Tuning a nanobody against a helical face of FliJ

This site on the bacterial flagellar protein FliJ poses a mixed chemical problem. Its helices display a few hydrophobic side chains among many acidic and polar ones, so a binder has to cover the greasy surface while keeping the nearby charges paired or in water.

Target sequence: MKKVKQINLLQTKERLKQQKTISHLIQVQSEADRCLKVSNDLEELARDKAEEKQVGNAYAFQANRQLVQKLMDQREILLNRQEFLEQEKLATSIEIGRSKAKNDVLEKRKIKEKVTDARNKNSKIDESRFVSGKR

Starting nanobody: EVQLVESGGGLVQPGRSLTLSCAASGFTSDLKSMGWYRQAPGKQRELVAAIRSDIGLYADSVKGRFTISRDNAKNSIYLQMNSLRPEDTALYYCAASKSRIGFDVPYWGQGTQVTVSS

Predicted complex (target, then binder):
Amino acid sequence: MKKVKQINLLQTKERLKQQKTISHLIQVQSEADRCLKVSNDLEELARDKAEEKQVGNAYAFQANRQLVQKLMDQREILLNRQEFLEQEKLATSIEIGRSKAKNDVLEKRKIKEKVTDARNKNSKIDESRFVSGKR
Amino acid sequence: EVQLVESGGGLVQPGRSLTLSCAASGFTSDLKSMGWYRQAPGKQRELVAAIRSDIGLYADSVKGRFTISRDNAKNSIYLQMNSLRPEDTALYYCAASKSRIGFDVPYWGQGTQVTVSS
Repeated sequence: MKKVKQINLLQTKERLKQQKTISHLIQVQSEADRCLKVSNDLEELARDKAEEKQVGNAYAFQANRQLVQKLMDQREILLNRQEFLEQEKLATSIEIGRSKAKNDVLEKRKIKEKVTDARNKNSKIDESRFVSGKR
Repeated sequence: EVQLVESGGGLVQPGRSLTLSCAASGFTSDLKSMGWYRQAPGKQRELVAAIRSDIGLYADSVKGRFTISRDNAKNSIYLQMNSLRPEDTALYYCAASKSRIGFDVPYWGQGTQVTVSS
């Protein structure tokens, strides 16, 4: 019972850690998807602005080019971030797998300890009946 | 608070190597990630390398040339920069965060200049 209780506590600690890691993976996936989507939207908007026919003076032309550059700069930032988010997603997935394997090992140990405890309890019951009931 | 102190920058010729160091001090136990950003004149600050549980993550532009590593005993990270190119010229910042990557405002160092020129 004491060993089974200790294994249960270890499993609970590991499951809590695993839940935090899964929550992190979901957050990383959502952010990676958002970065990709926004970067594509920025590219499309930058292309549309770059292809606009400019009517008027040099200031209007310059302002439009500055806007296009700002959109492309923001797209670059998001793509840089997305590169790392994809790598973090992979690393986090590996971490989750390792945590699951650790809990599987603990579960096998817990089953073994429960069988041992049941055998010991049955032996004590049989010994008590044997001592009290036989000659 | 967390303080970050970078060192190792300098002027080097193309094709040469440098190692950047960053020592973290203060309340470092809550830090979940550390890494290096760089900013060239007129460009956006970009994440170059990050380290998580001794796993290095890299921007595509530096993969195969740069290696990030950690010395937990010294609360320090390092960036080994090989095969340096003129386009690697930038102010390099050490960064640390309580988030694993890019979810919190990071702590910043003051930066160390790397100049790659003939």

Numbering runs sequentially along each chain rather than by an antibody scheme. All structures and outcomes are computed, not measured, with each effect coming from a comparison of predicted interfaces.

At the start, binder L47, A50, L57 and A59 gather around target F84. Binder R52 forms salt bridges with target E88 and E95, while in CDR3, R100 reaches target H24 and E95 and F103 rests against target E31 and L85. Every mutation is in the binder, and each mutant is built on and compared with the baseline, meaning the best design so far.

1. K98T plus I101Y is predicted to weaken affinity for the target. Neither CDR3 position has a steady contact beforehand, and T98 gains none. The new tyrosine settles against target H24 while binder R100 loses its packing there, so the ring may be displacing a useful neighbor, though K98T could also contribute. The baseline stays.

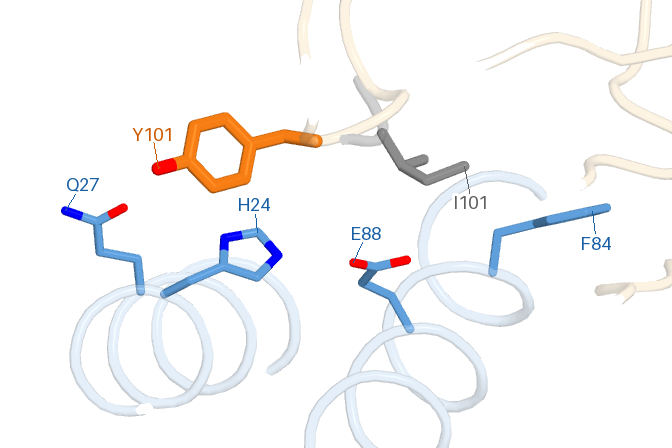
I101Y near target H24, Q27, F84 and E88, with the old side chain gray, the new one orange and target residues blue. Dashes in these pictures mark polar contacts in a single prediction; the discussion ignores those that don't recur across predictions.

2. With A50K and Y58R applied, modelled binding is greatly reduced. In the baseline's CDR2, A50 touches target F84 and the Y58 backbone hydrogen bonds to target Q87. The mutant cannot be placed reliably, so it has no new contacts to inspect. A long, charged lysine may fit poorly beside the target's ring, but losing the tyrosine could matter too. Both mutations are dropped.

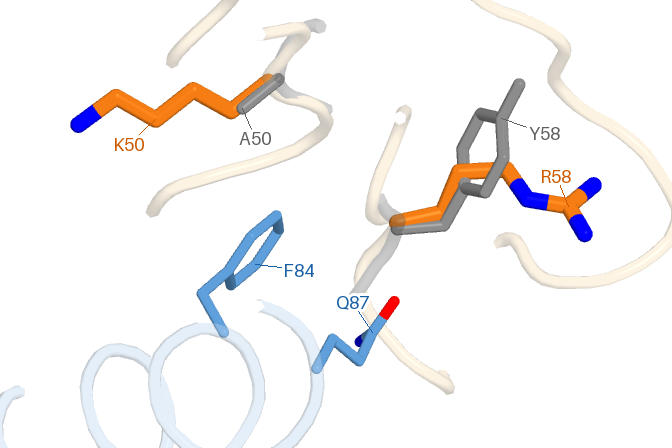
A50K and Y58R overlaid on the baseline pose, with target F84 and Q87.

3. The thing to know about I101F with P106D is that it leaves the predicted interaction about the same. Where isoleucine had no lasting contact, F101 lies against target Q27, V28 and L85. Position 106 stays out of contact. Binder L57 picks up target E88, but L47 loses its backbone hydrogen bond to target N80 and A50 leaves target F84. The gains and losses plausibly cancel, and the baseline is unchanged.

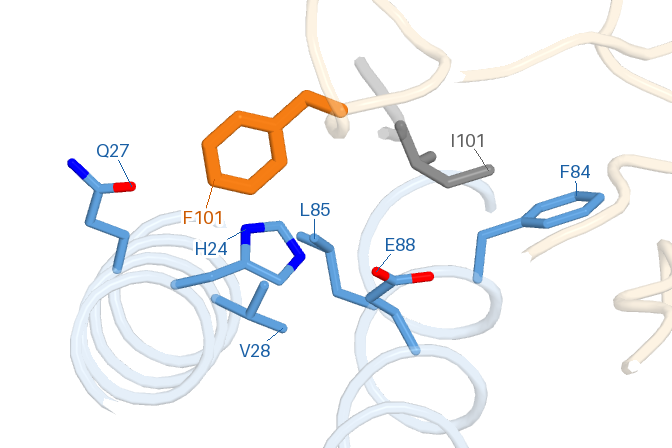
I101F with target H24, Q27, V28, F84, L85 and E88.

4. With R52G and F103S, this binder is expected to grip the target far worse. Glycine removes the CDR2 side chain that pairs with target E88 and E95, and serine removes the CDR3 ring that covers target E31 and L85. No convincing bound arrangement emerges. Either loss could be responsible, and neither mutation is kept.

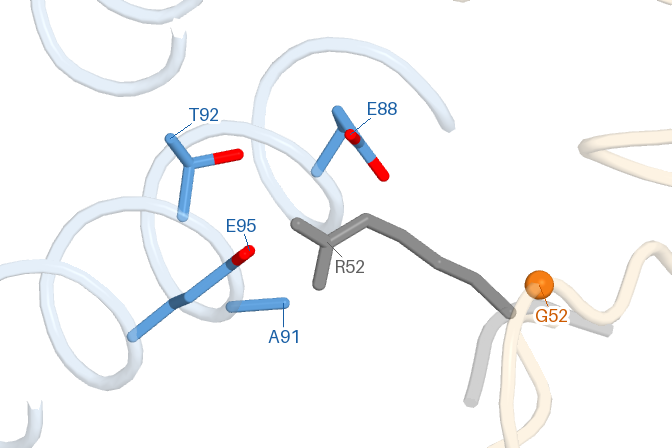
R52G overlaid on the baseline pose, with target E88, A91, T92 and E95.

5. Note on Y58M with F103Q: computed binding goes down sharply, and the pair is discarded. Binder Y58 bonds to target Q87 through its backbone, which methionine could in principle still do. That casts some suspicion on replacing F103 with a polar amide beside target L85, although the mutant's placement is too uncertain to confirm it.

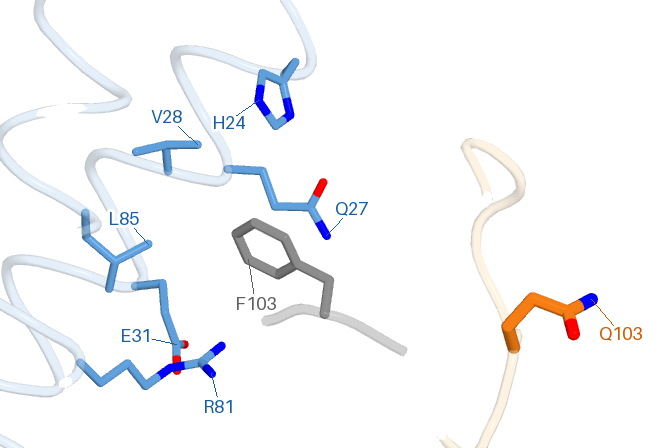
F103Q overlaid on the baseline pose, with target Q27, V28, E31 and L85 among the residues drawn.

6. R52S together with R100N greatly weakens predicted affinity. Both arginines pair with target E95 in the baseline, with R52 also reaching target E88 and R100 leaning on target H24. Short, neutral replacements presumably leave this acidic patch without a countercharge. There is no dependable model of the complex, and both arginines stay.

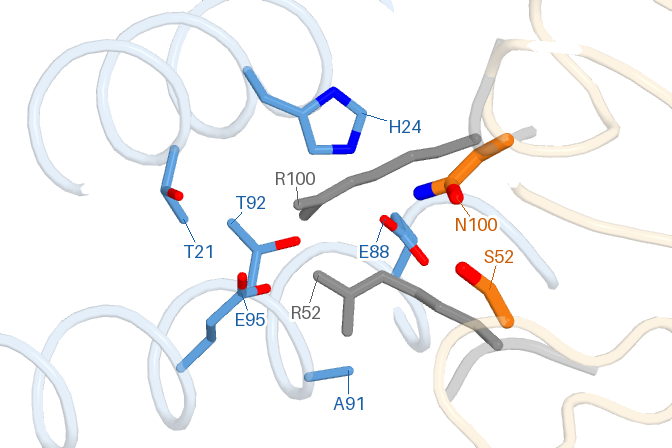
R52S and R100N overlaid on the baseline pose, near target H24, E88 and E95.

7. With R52Y and L57F applied, binding is expected to be much reduced. Tyrosine cannot reproduce the salt bridges from R52 to target E88 and E95, and phenylalanine adds bulk where L57 meets target F84 and Q87. Without a trustworthy pose, this mutant alone cannot show which CDR2 change hurts, or whether the two rings are a poor combination. It is set aside.

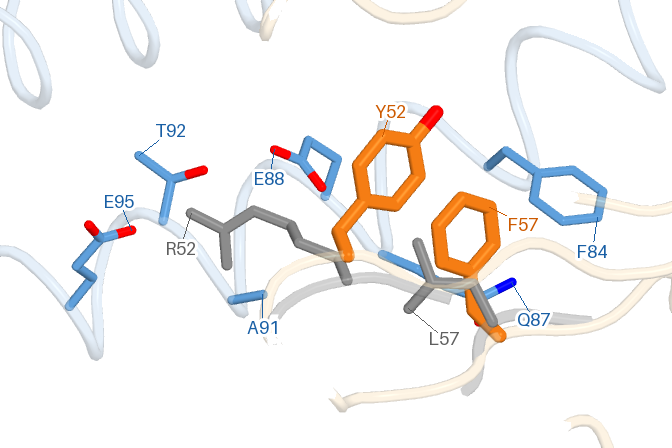
R52Y and L57F overlaid on the baseline pose, near target F84, Q87, E88 and E95.

8. The thing to know about S53G with L57F is that it strengthens the modelled interaction. F57 keeps leucine's contacts with target F84 and Q87 and extends to E88 and A91. Binder R100 gains a hydrogen bond to target H24, while A50 slips off target F84. Broader coverage of the helix is a reasonable explanation, though glycine at 53, which like serine makes no steady contact, may help the loop adjust. Evidently F57 can be accommodated in this setting. This mutant becomes the baseline.

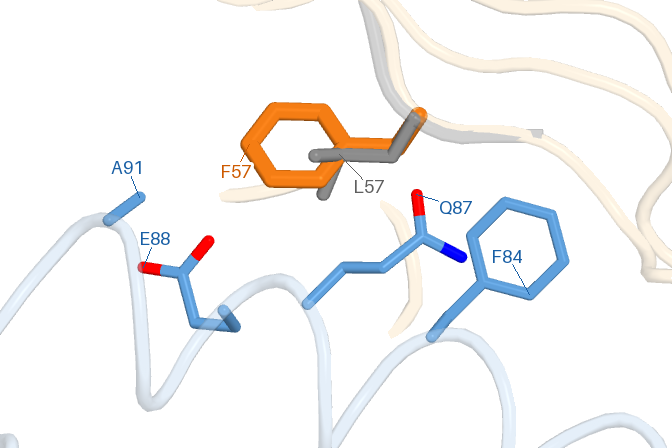
L57F with target F84, Q87, E88 and A91.

9. With F57I and F103W, the predicted grip is far worse, and no reliable complex forms in the model. Branched isoleucine may be unable to cover the stretch from target F84 to A91 as the flat ring does, while tryptophan may be too large for the place F103 occupies against target L85. The baseline keeps both phenylalanines.

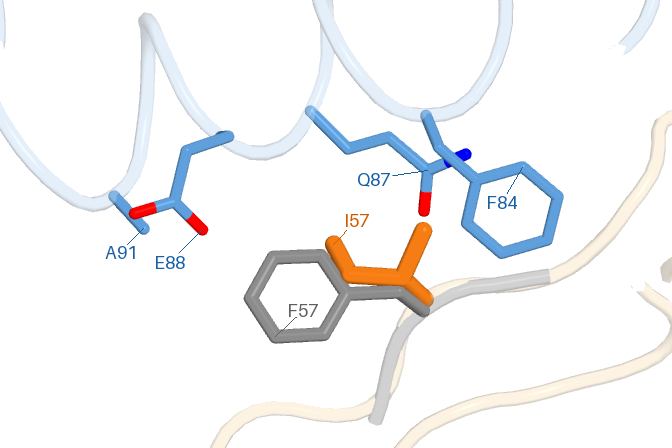
F57I overlaid on the baseline pose, with target F84, Q87, E88 and A91.

10. Note on R52Y with A59K: predicted binding stays roughly put. Y52 gives up the salt bridges to target E88 and E95 and finds no steady replacement. K59 retains alanine's packing against target F84 and adds a salt bridge to target E83. The new ion pair may offset the lost ones, and in any case R52 is replaceable in this combination. Neither mutation is carried forward.

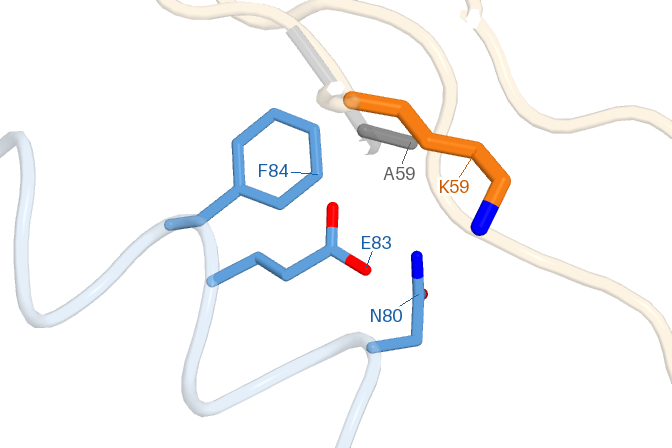
A59K with target N80, E83 and F84.

11. F57L plus R100T leaves computed affinity about as it is. Leucine retreats to target F84 and Q87, giving up E88 and A91. T100 hydrogen bonds to target H24 as the arginine did, and packs against target E88 instead of H24. That contact may make up for the smaller residue at 57. The baseline remains mutant 8.

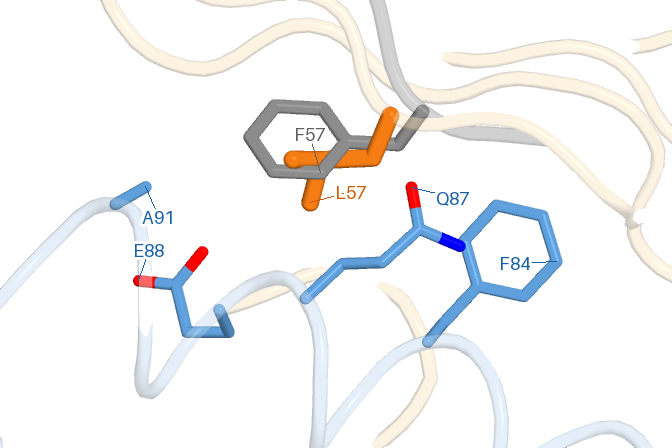
F57L with target F84, Q87, E88 and A91.

12. With K32D and D104N applied, modelled binding is enhanced. Neither position 32 in CDR1 nor 104 in CDR3 contacts the target consistently, before or after. Elsewhere, binder I101 gains packing against target F84, and R100 loses its hydrogen bond to target H24. Direct contacts do not explain the result, so an indirect effect on loop shape or local charge is only a guess. Both mutations join S53G and L57F in the baseline.

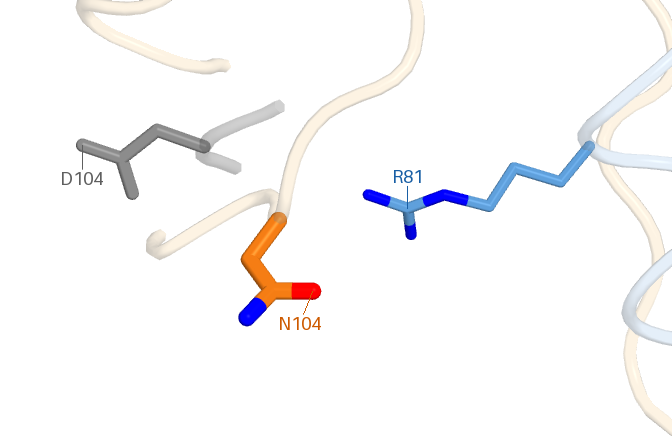
D104N with target R81.

13. The thing to know about F57L with I101Y is that it greatly weakens the predicted interaction. L57 loses target A91, which binder I55 picks up, and Y101 keeps target E88 but loses F84. Binder R100 also loses its salt bridge to target E88, and F103 comes away from target Q27 and V28. Since F57L is tolerated in mutant 11, tyrosine disturbing CDR3 is the likelier cause, though the backgrounds differ. The baseline stands.

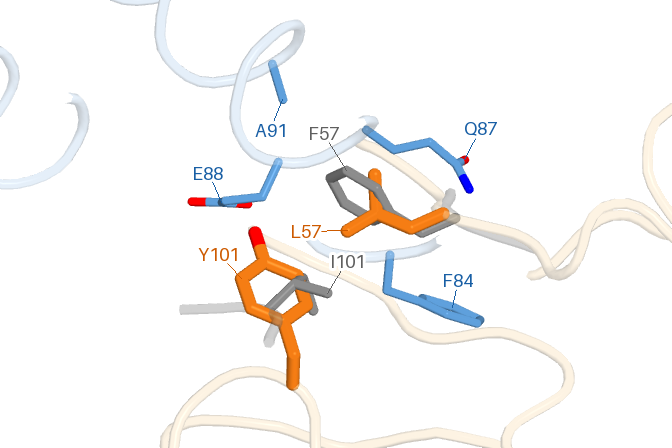
F57L and I101Y with target F84, Q87, E88 and A91.

14. With K98T and I101L, this binder is predicted to grip far worse, with no clear bound pose. Baseline I101 sits against target F84 and E88, and leucine's different branching may spoil that fit. K98 has no steady target contact, yet K98T also appears in the weaker mutant 1, so the lysine could be supporting the loop. Both mutations are rejected.

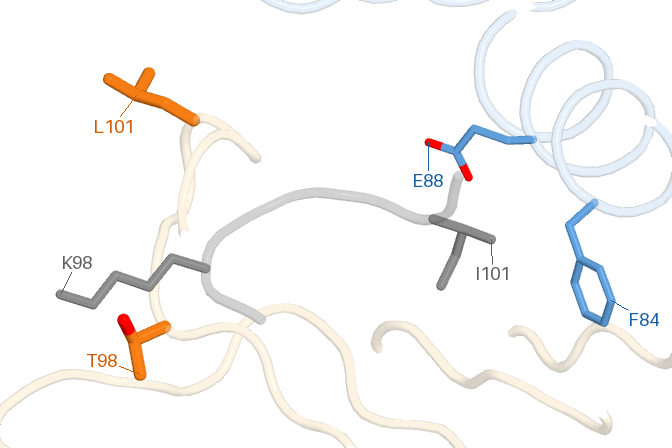
I101L and K98T overlaid on the baseline pose, with target F84 and E88.

15. Note on F57K with I101Y: expected binding goes down steeply. Both original side chains touch target F84, with F57 also covering target Q87 and A91. A flexible cation and a larger, more polar ring plausibly disrupt that hydrophobic cluster, though the mutant docks too uncertainly to show how. The baseline is retained.

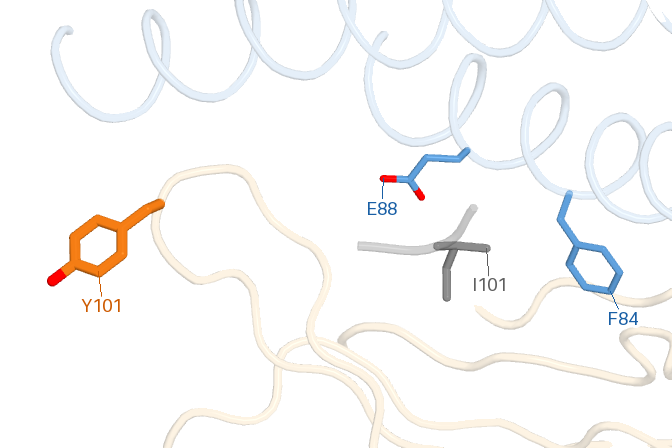
I101Y overlaid on the baseline pose, with target F84 and E88.

16. I55V plus G56A greatly weakens predicted affinity and leaves no credible pose. The contacts offer little explanation, since binder I55 only grazes target A91 and G56 has no regular partner. Glycine permits backbone angles that alanine disfavors, so the CDR2 turn may be strained. Neither mutation is adopted.

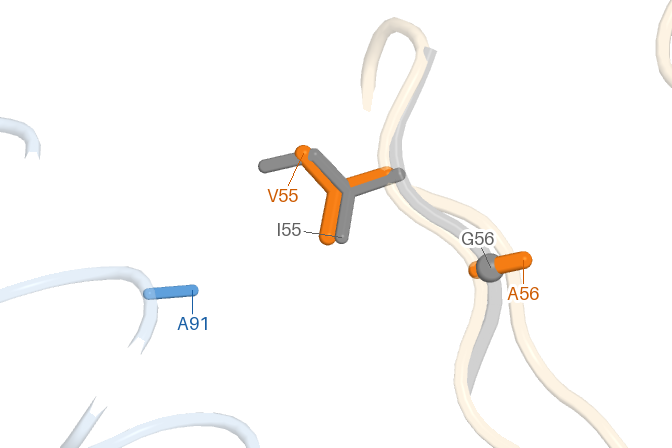
I55V and G56A overlaid on the baseline pose, with target A91.

The best design overall is mutant 12, carrying K32D, S53G, L57F and D104N. It is predicted to bind far better than the start, with moderate confidence in the modelled interface.

Final sequence: EVQLVESGGGLVQPGRSLTLSCAASGFTSDLDSMGWYRQAPGKQRELVAAIRGDIGFYADSVKGRFTISRDNAKNSIYLQMNSLRPEDTALYYCAASKSRIGFNVPYWGQGTQVTVSS

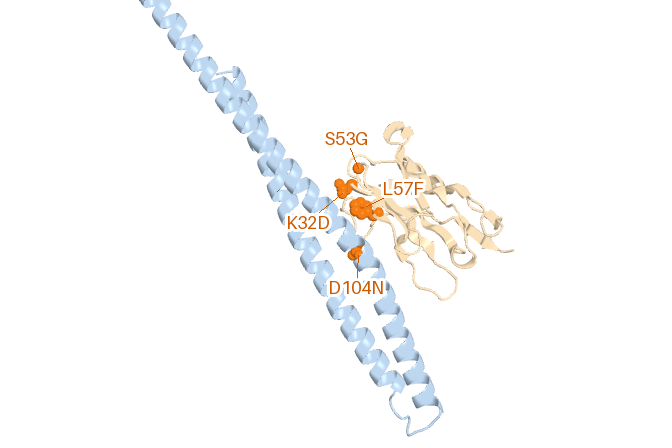
The final complex, with the target pale blue, the binder pale orange and side chains that differ from the start as orange spheres.

The predictions favor hydrophobic cover around target F84, supplied by binder L47, F57, A59 and I101. Phenylalanine at 57 reaches furthest along the helix, although leucine is tolerated alongside R100T. A second phenylalanine, binder F103, covers target Q27, V28 and E31. Around this core, binder Q44 meets target D73 and I77, and backbone hydrogen bonds link binder L47, Y58, D60 and G102 to target N80, Q87, E83 and R81, respectively.

They also favor positive charge facing the target's glutamates, here binder R52 and R100 against E88 and E95. Either arginine can be exchanged in a suitable combination, but removing both fares very poorly. The S53G/L57F and K32D/D104N gains are best kept as pairs, since no mutant isolates their members.

The changes to avoid, all judged from double mutants, are lysine at 50 or 57, isoleucine at 57, tyrosine or leucine at 101, and serine, glutamine or tryptophan at 103. The predictions also argue for leaving I55, G56 and K98 alone, even though they make little or no contact with the target.